Sequence variants of a helical minibinder against oyster mL53

This site on large ribosomal subunit protein mL53, from Ostreidae, asks a binder to cover nonpolar side chains spread over helices, strands and loops while accommodating the polar and positively charged groups between them. Burying the former is generally favorable, but burying the latter costs their hydrogen bonds to water. The binder has 64 residues and meets the site with two helices joined by a loop. All structures and binding effects here come from computation, and none is a measurement.

Target sequence: MKAKGVAINFFTKHITLKPVKQIKFSFDPYKNGVRSIREMMCIVSSPKMIKTNQNVVTKVDIKSDRSSPQMKLDFSDGQTVIFKTENLSTMTIVQKFAKLCRERAEKVTIGESAIFASAKPGKLGKKK

Starting binder: SEERRRFRAKLEQEYRLWQGIARDTARILEAAPDKESPDARNTRRFLRDALEMLEYLKGNIGKV

Co-folded model of the target and the binder:
């Protein structure tokens, strides 16, 4: 994937891996319909995506049994999402992936802001 | 810095992951009954992509 800079940057602009605990890819490269999961593997392994979270565990299971491609996302909040990628374009997967990550990153940020908001306006006032 | 060390270590971990991907893919291609079939050609393309990813990761590791 030598065209990594510009194309990967466009795909990764809307993704942060901060809420992701583990990503598991499973597919048979001999089977048709695996272009999108191959591209997603390259995207999540890129240095830019790695910079957003160094603790993500990436696992890959290269199959030889013609099984359908699957991308499994385990989030830090304990939820699991499975993409059956065979009939999904890379752009569709990226958009759904980005939405899932954004929602969870916003939820974590809102929770952190609520904690710090109590430390900002009320807590600091009480201490001082 | 600690963050730079963690970033480099993660890149090296991804490099080892892709080495395994390349080895497993090559094994499937070697076992293919018809190495000139469309399925074998797709597998060969993925092997090439994996080797290119290794070069990409290696280059970025050297820049950290």
């Amino acid at each position: 994937m030598k065209a990594k800079g510009v194309a990967i940057n466009f795909f990764t602009k809307h993704i942060t891996l901060k809420p992701v605990k583990q990503i598991k890819f499973s597919f048979d490269p001999y089977k048709n319909g695996v272009r999108s999961i191959r591209e997603m593997m390259c995207i999540v392994s890129s240095p830019k995506m790695i910079k957003t979270n160094q603790n993500v565990v990436t696992k890959v299971d290269i199959k030889s049994d013609r099984s359908s491609p699957q991308m499994k996302l385990d989030f830090s909040d304990g939820q699991t999402v499975i993409f059956k990628t065979e009939n999904l374009s890379t752009m569709t997967i990226v958009q759904k992936f980005a939405k899932l990550c954004r929602e969870r990153a916003e939820k974590v940020t809102i929770g952190e802001s609520a904690i710090f908001a109590s430390a900002k306006p009320g807590k600091l006032g009480k201490k001082k | 810095s600690e963050e730079r060390r963690r970033f480099r270590a993660k890149l090296e971990q991804e490099y080892r992951l892709w080495q395994g991907i390349a080895r497993d893919t090559a094994r499937i291609l070697e076992a293919a009954p018809d190495k000139e079939s469309p399925d074998a050609r797709n597998t060969r393309r993925f092997l090439r992509d994996a080797l290119e990813m290794l070069e990409y990761l290696k280059g970025n590791i050297g820049k950290v």

Each mutant is made from the incumbent, the best design so far, and compared with it.

The first mutant has isoleucine in place of Glu14, on the binder's first helix, and predicted affinity increases. The glutamate hydrogen bonds to target Ser45 and lies against target Ile50. Isoleucine gives up the hydrogen bond but packs against both residues, and binder Phe7 gains contact with target Gln54. A branched hydrocarbon probably suits this spot better than a carboxylate that must shed water beside Ile50. This mutant becomes the incumbent.

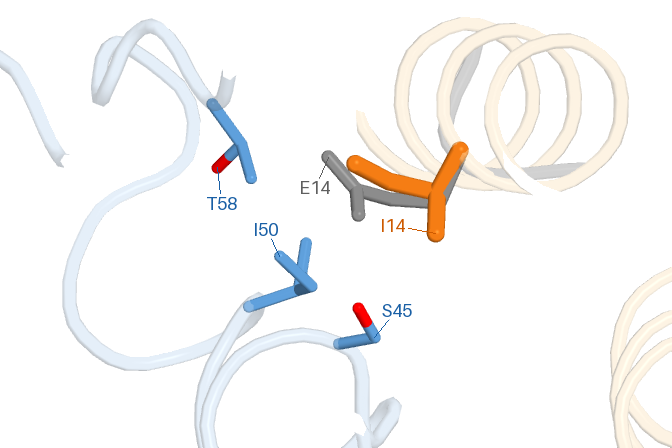
Isoleucine (orange) in place of Glu14 (gray), with target Ser45, Ile50 and Thr58 in blue. These views use one predicted model apiece and draw its polar contacts as dashes; the text counts only contacts that most of the models share.

With glutamate in place of Asp24, farther along the first helix, predicted affinity is about the same. Either acid rests against target Ile62. The extra methylene preserves the charge and finds no new partner, so Asp24 stays.

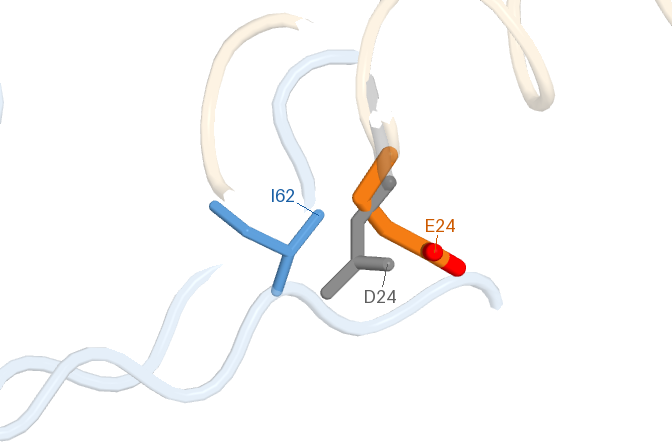
Glutamate in place of Asp24, with target Ile62.

Methionine in place of Leu17, also on the first helix, leaves predicted affinity essentially unchanged. Both side chains cover Thr58 and Val60 on a target strand, which appears to accept a branched or an unbranched nonpolar group of this size. The incumbent keeps Leu17.

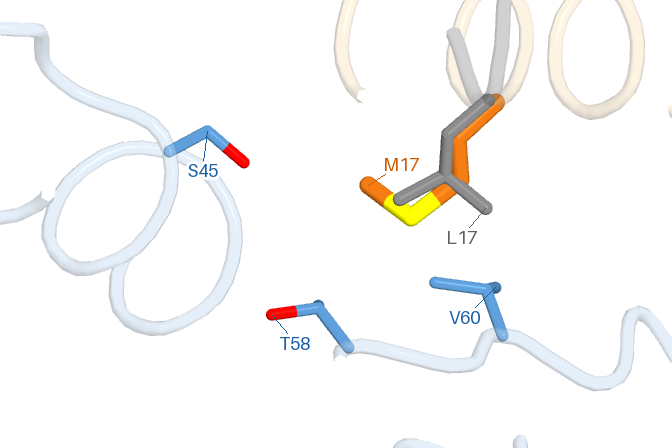
Methionine in place of Leu17, with target Ser45, Thr58 and Val60.

Tyrosine in place of Leu11, on the first helix, decreases predicted affinity sharply. Like leucine, it contacts target Pro47 and Ile50, but the rest of the interface shifts. The second helix gains contacts, including a salt bridge from binder Asp39 to target Arg66, while binder Phe7, Ile21 and Thr25 lose target Gln54, Met41 and Pro29, respectively. The larger ring may keep the first helix from seating as it does with Leu11, which is retained.

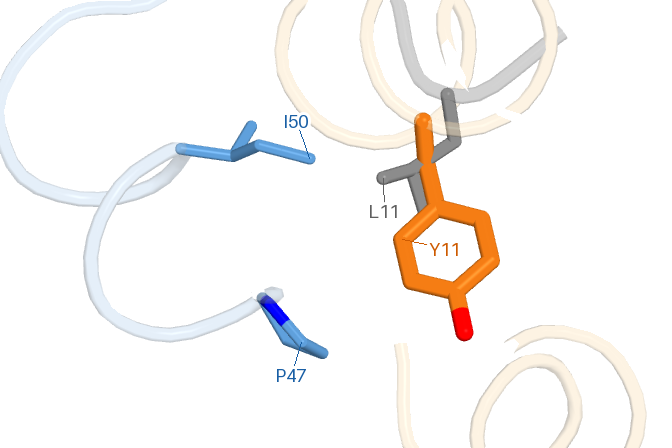
Tyrosine in place of Leu11, with target Pro47 and Ile50.

Near the binder's amino terminus, histidine in place of Glu3 makes no appreciable difference to predicted affinity. Both residues only graze target Gln54, so the lost charge probably lies too far out to matter. Glu3 stays.

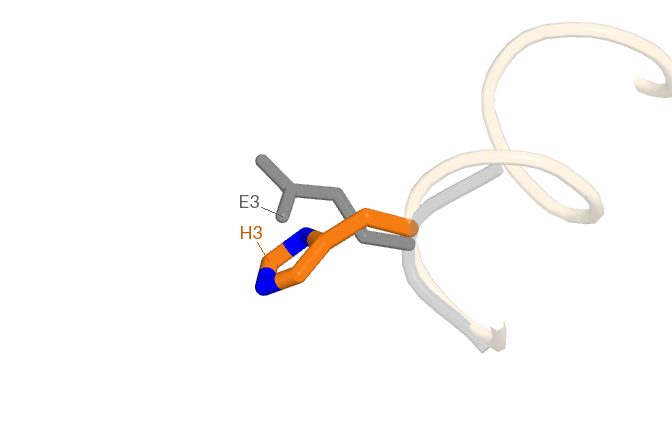
Histidine in place of Glu3, with no target residue near enough to be drawn.

The next mutant carries methionine in place of Leu11, and predicted affinity decreases by a large margin. Contact with target Pro47 and Ile50 persists, while binder Thr25 loses target Pro29 and binder Met53 gains target Ile8. These changes hardly explain so large a loss. Taken with tyrosine, the result suggests that leucine's compact, branched shape matters beyond its nonpolar character, and the mutation is dropped.

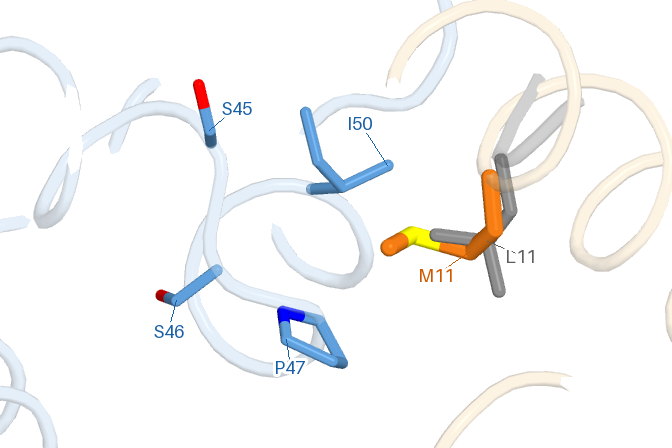
Methionine in place of Leu11, with target Ser45, Ser46, Pro47 and Ile50.

With alanine in place of Arg6, early in the first helix, predicted affinity holds level. Arginine makes only glancing contact with target Gln54, as does alanine, so the long charged side chain seems to contribute little. The incumbent is unchanged.

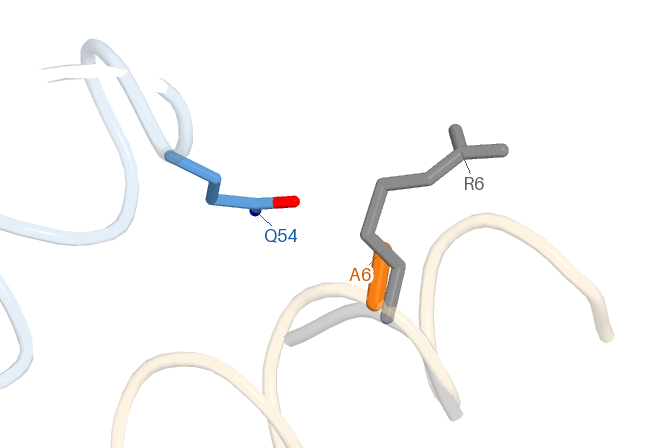
Alanine in place of Arg6, with target Gln54.

Aspartate in place of Trp18, in the middle of the first helix, brings a large decrease in predicted affinity. Tryptophan lies across target Met41, Cys42 and Ser45 and hydrogen bonds to that serine. The mutant cannot be placed reliably on the target, so its contacts are unknown. Exchanging a broad ring for a small charged group plausibly removes a central anchor and leaves a carboxylate facing a mostly nonpolar surface. Trp18 is kept.

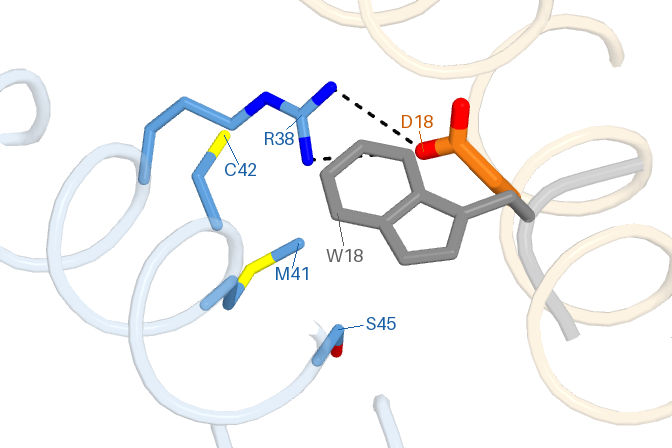
Aspartate in place of Trp18, with target Arg38, Met41, Cys42 and Ser45.

On the second helix, tryptophan in place of Thr43 decreases predicted affinity steeply. Threonine hydrogen bonds to the backbone of target Pro29. Tryptophan instead lies against target Pro29, Tyr30 and Ile62 and hydrogen bonds to Tyr30. Meanwhile binder Asp24, Thr25 and Ile28 lose target Ile62, Pro29 and Ser64, respectively. The ring seems to win its own contacts by crowding out the first helix, and Thr43 stays.

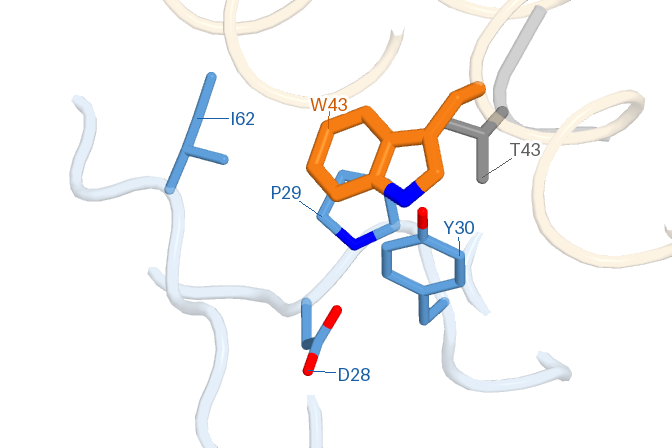
Tryptophan in place of Thr43, with target Asp28, Pro29, Tyr30 and Ile62.

When the first helix carries asparagine in place of Phe7, predicted affinity decreases. The phenyl ring covers target Pro47, Ile50, Lys51 and Gln54, whereas asparagine reaches only Gln54, to which it hydrogen bonds. That bond apparently cannot repay the lost nonpolar packing, so the incumbent retains Phe7.

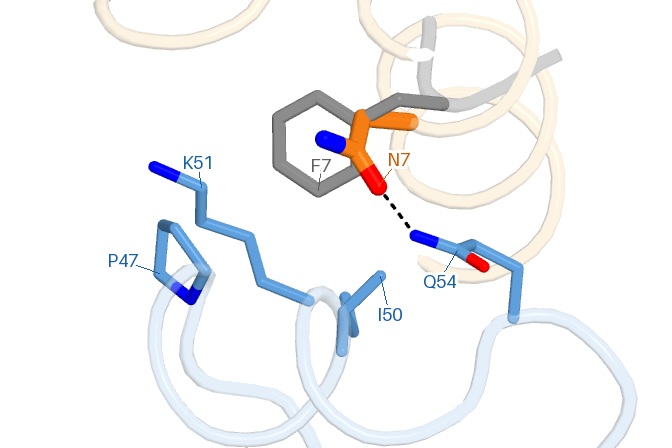
Asparagine in place of Phe7, with target Pro47, Ile50, Lys51 and Gln54.

Glycine in place of Asp39, near the start of the second helix, increases predicted affinity. Aspartate rests on target Tyr30, while glycine only brushes Tyr30 and Pro29. Its neighbors engage instead: binder Asn42 hydrogen bonds to the Tyr30 backbone and to target Asn32, and binder Thr43 meets Tyr30. Binder Ile21, Asp24 and Thr25 each lose some packing. Removing the side chain may let this end of the helix settle closer, outweighing those losses. The new incumbent carries Ile14 and Gly39.

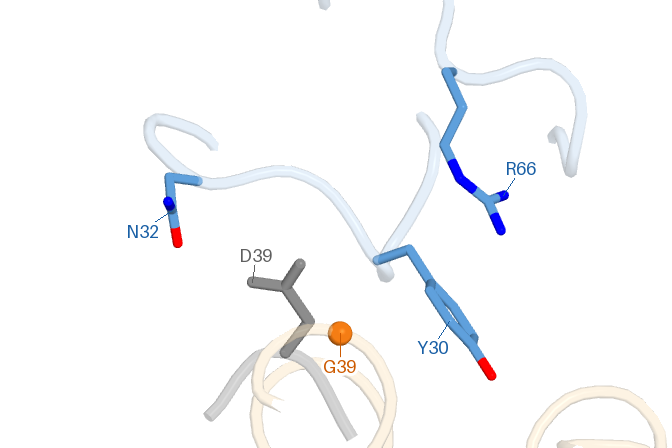
Glycine in place of Asp39, with target Tyr30, Asn32 and Arg66.

A turn along that helix, glutamate in place of Asn42 leaves predicted affinity about where it is. The hydrogen bonds to target Tyr30 and Asn32 give way to salt bridges with target Arg35 and Arg38. This looks like an even trade, perhaps because water competes strongly for charged groups. Asn42 remains.

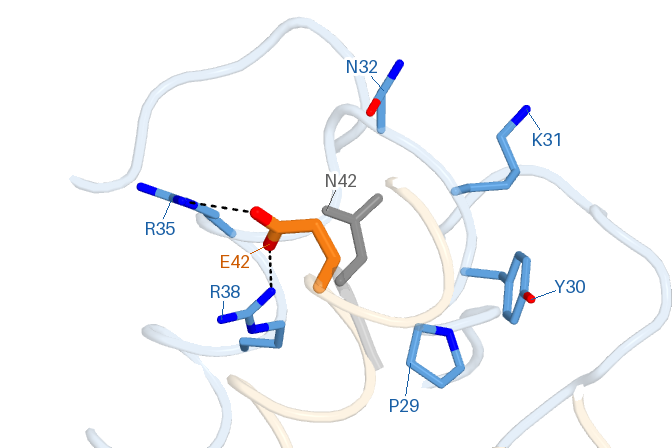
Glutamate in place of Asn42, with target residues including Tyr30, Asn32, Arg35 and Arg38.

Lysine in place of Arg6 has no clear effect on predicted affinity. It preserves the positive charge and the marginal contact with target Gln54. As with alanine, this points to a tolerant position at the rim, and Arg6 stays.

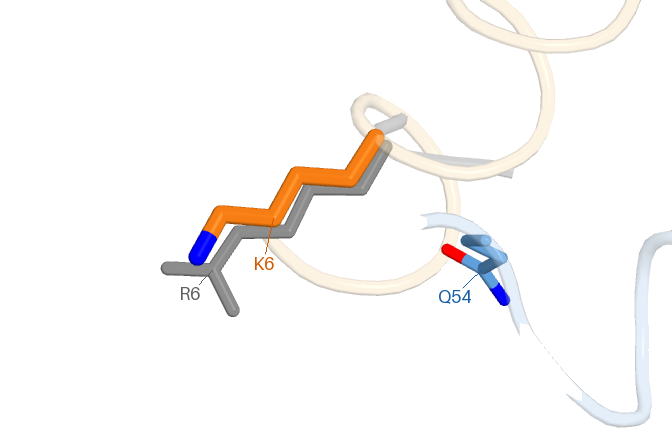
Lysine in place of Arg6, with target Gln54.

With asparagine in place of Tyr56, late in the second helix, predicted affinity is little changed. Tyrosine lies against target Ile8 and Pro47, while asparagine has no lasting contact with the target. Binder Ile21 and Asp24 pick up target Ile62, so either the ring contributes little or these gains offset its loss. Tyr56 is kept.

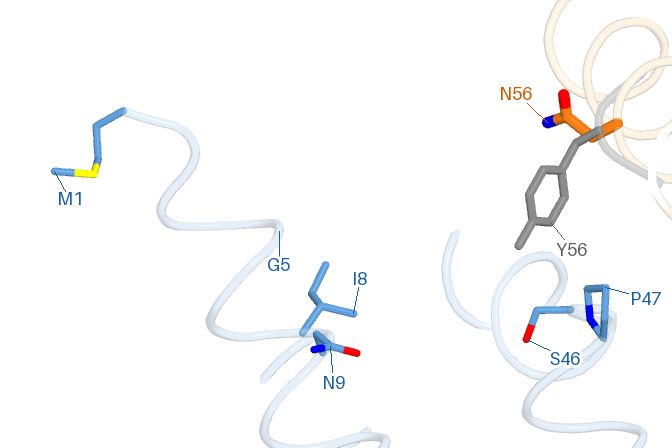
Asparagine in place of Tyr56, with target residues including Gly5, Ile8 and Pro47.

Methionine in place of Phe7 gives a predicted affinity comparable to the incumbent's. It reaches the same target residues as the ring: Pro47, Ile50, Lys51 and Gln54. Set beside asparagine, it suggests that this position needs a sizeable nonpolar group, which need not be aromatic. Phe7 stays.

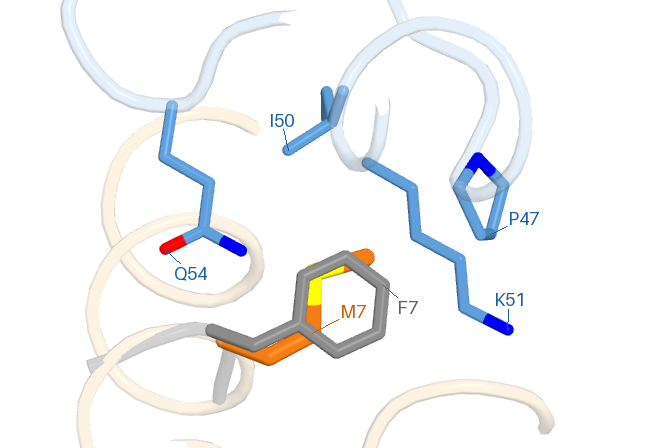
Methionine in place of Phe7, with target Pro47, Ile50, Lys51 and Gln54.

In the middle of the second helix, serine in place of Phe46 produces an increase in predicted affinity. Phenylalanine contacts target Phe27, Pro29, Arg38, Met41 and Ile62, and serine exchanges all of this for a hydrogen bond to Arg38. On the first helix, however, binder Ile21 now packs against Met41 and Ile62, and binder Asp24 regains Ile62. The ring may have been holding that helix off the target, while a small hydroxyl side chain leaves room and suits the arginine. Ser46 joins Ile14 and Gly39 in the incumbent.

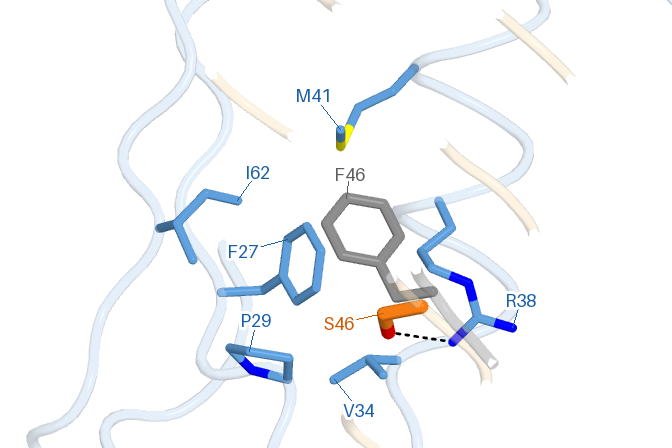
Serine in place of Phe46, with target Phe27, Pro29, Val34, Arg38, Met41 and Ile62.

With arginine in place of Leu11, predicted affinity decreases. Target Pro47 and Ile50 remain in contact, so the contacts alone do not explain the loss. A long, charged side chain is probably a poor match for this nonpolar patch, and like tyrosine and methionine it lacks leucine's shape. Leu11 is retained.

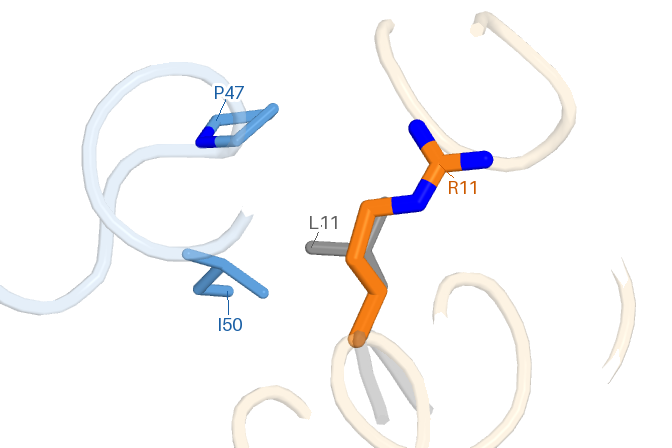
Arginine in place of Leu11, with target Pro47 and Ile50.

Phenylalanine in place of Asn60, at the far end of the second helix, leaves predicted affinity much the same. Both residues touch target Pro47. Elsewhere, target Tyr30 gains a hydrogen bond with binder Ser37 and loses binder Ile28 and Ala32. The added nonpolar surface brings no evident net benefit, so Asn60 stays.

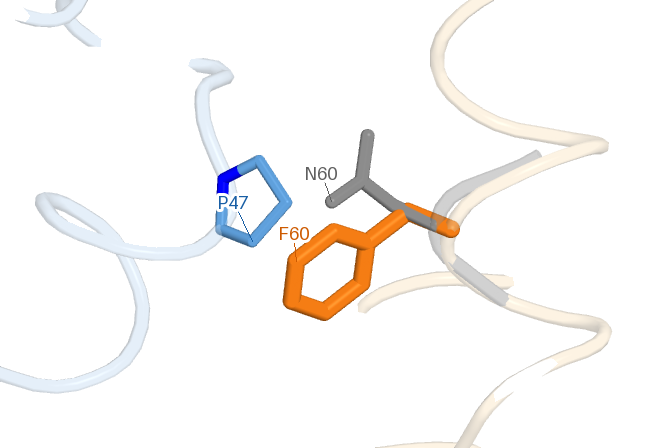
Phenylalanine in place of Asn60, with target Pro47.

With glutamine in place of Tyr56, predicted affinity holds steady. In this incumbent the tyrosine covers target Lys4, Gly5, Ile8 and Pro47, whereas glutamine just skims target Lys2. Both amides tried here are tolerated, suggesting that the ring's contacts are dispensable. The mutation is not carried forward.

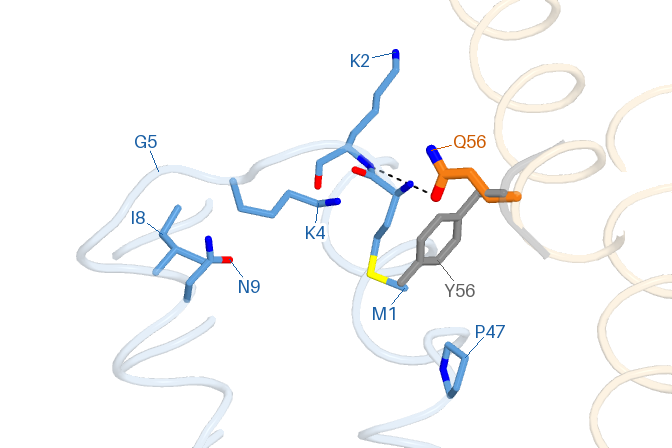
Glutamine in place of Tyr56, with target residues including Lys2, Lys4, Gly5, Ile8 and Pro47.

The best design overall has isoleucine in place of Glu14, glycine in place of Asp39 and serine in place of Phe46. Its predicted affinity is far higher than that of the starting binder, and its interface is modelled with confidence.

Final binder: SEERRRFRAKLEQIYRLWQGIARDTARILEAAPDKESPGARNTRRSLRDALEMLEYLKGNIGKV

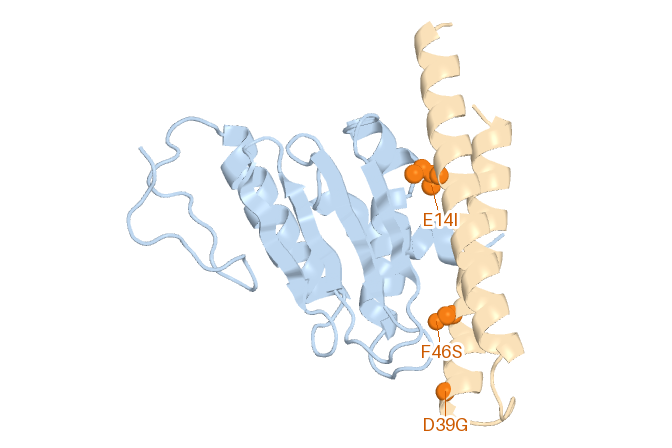
The final complex, with the target in pale blue, the binder in pale orange and the side chains that differ from the start as orange spheres.

The predictions favor a binder whose first helix carries the interface on a largely nonpolar face. That means tryptophan at 18 over target Met41, Cys42 and Ser45, leucine at 11 against target Pro47 and Ile50, isoleucine rather than glutamate at 14, and phenylalanine or methionine at 7. Leucine and methionine serve about equally at 17. On the second helix they favor small residues: glycine at 39 and threonine at 43 beside target Pro29 and Tyr30, and serine at 46 as a partner for target Arg38. Binder positions 3, 6, 24, 42, 56 and 60 tolerate the substitutions tried, without predicted gain. The changes to avoid, by these predictions, are small polar or charged residues at 7 and 18, longer or bulkier side chains at 11, and large rings at 43 and 46, which touch much of the target but appear to do so at the first helix's expense.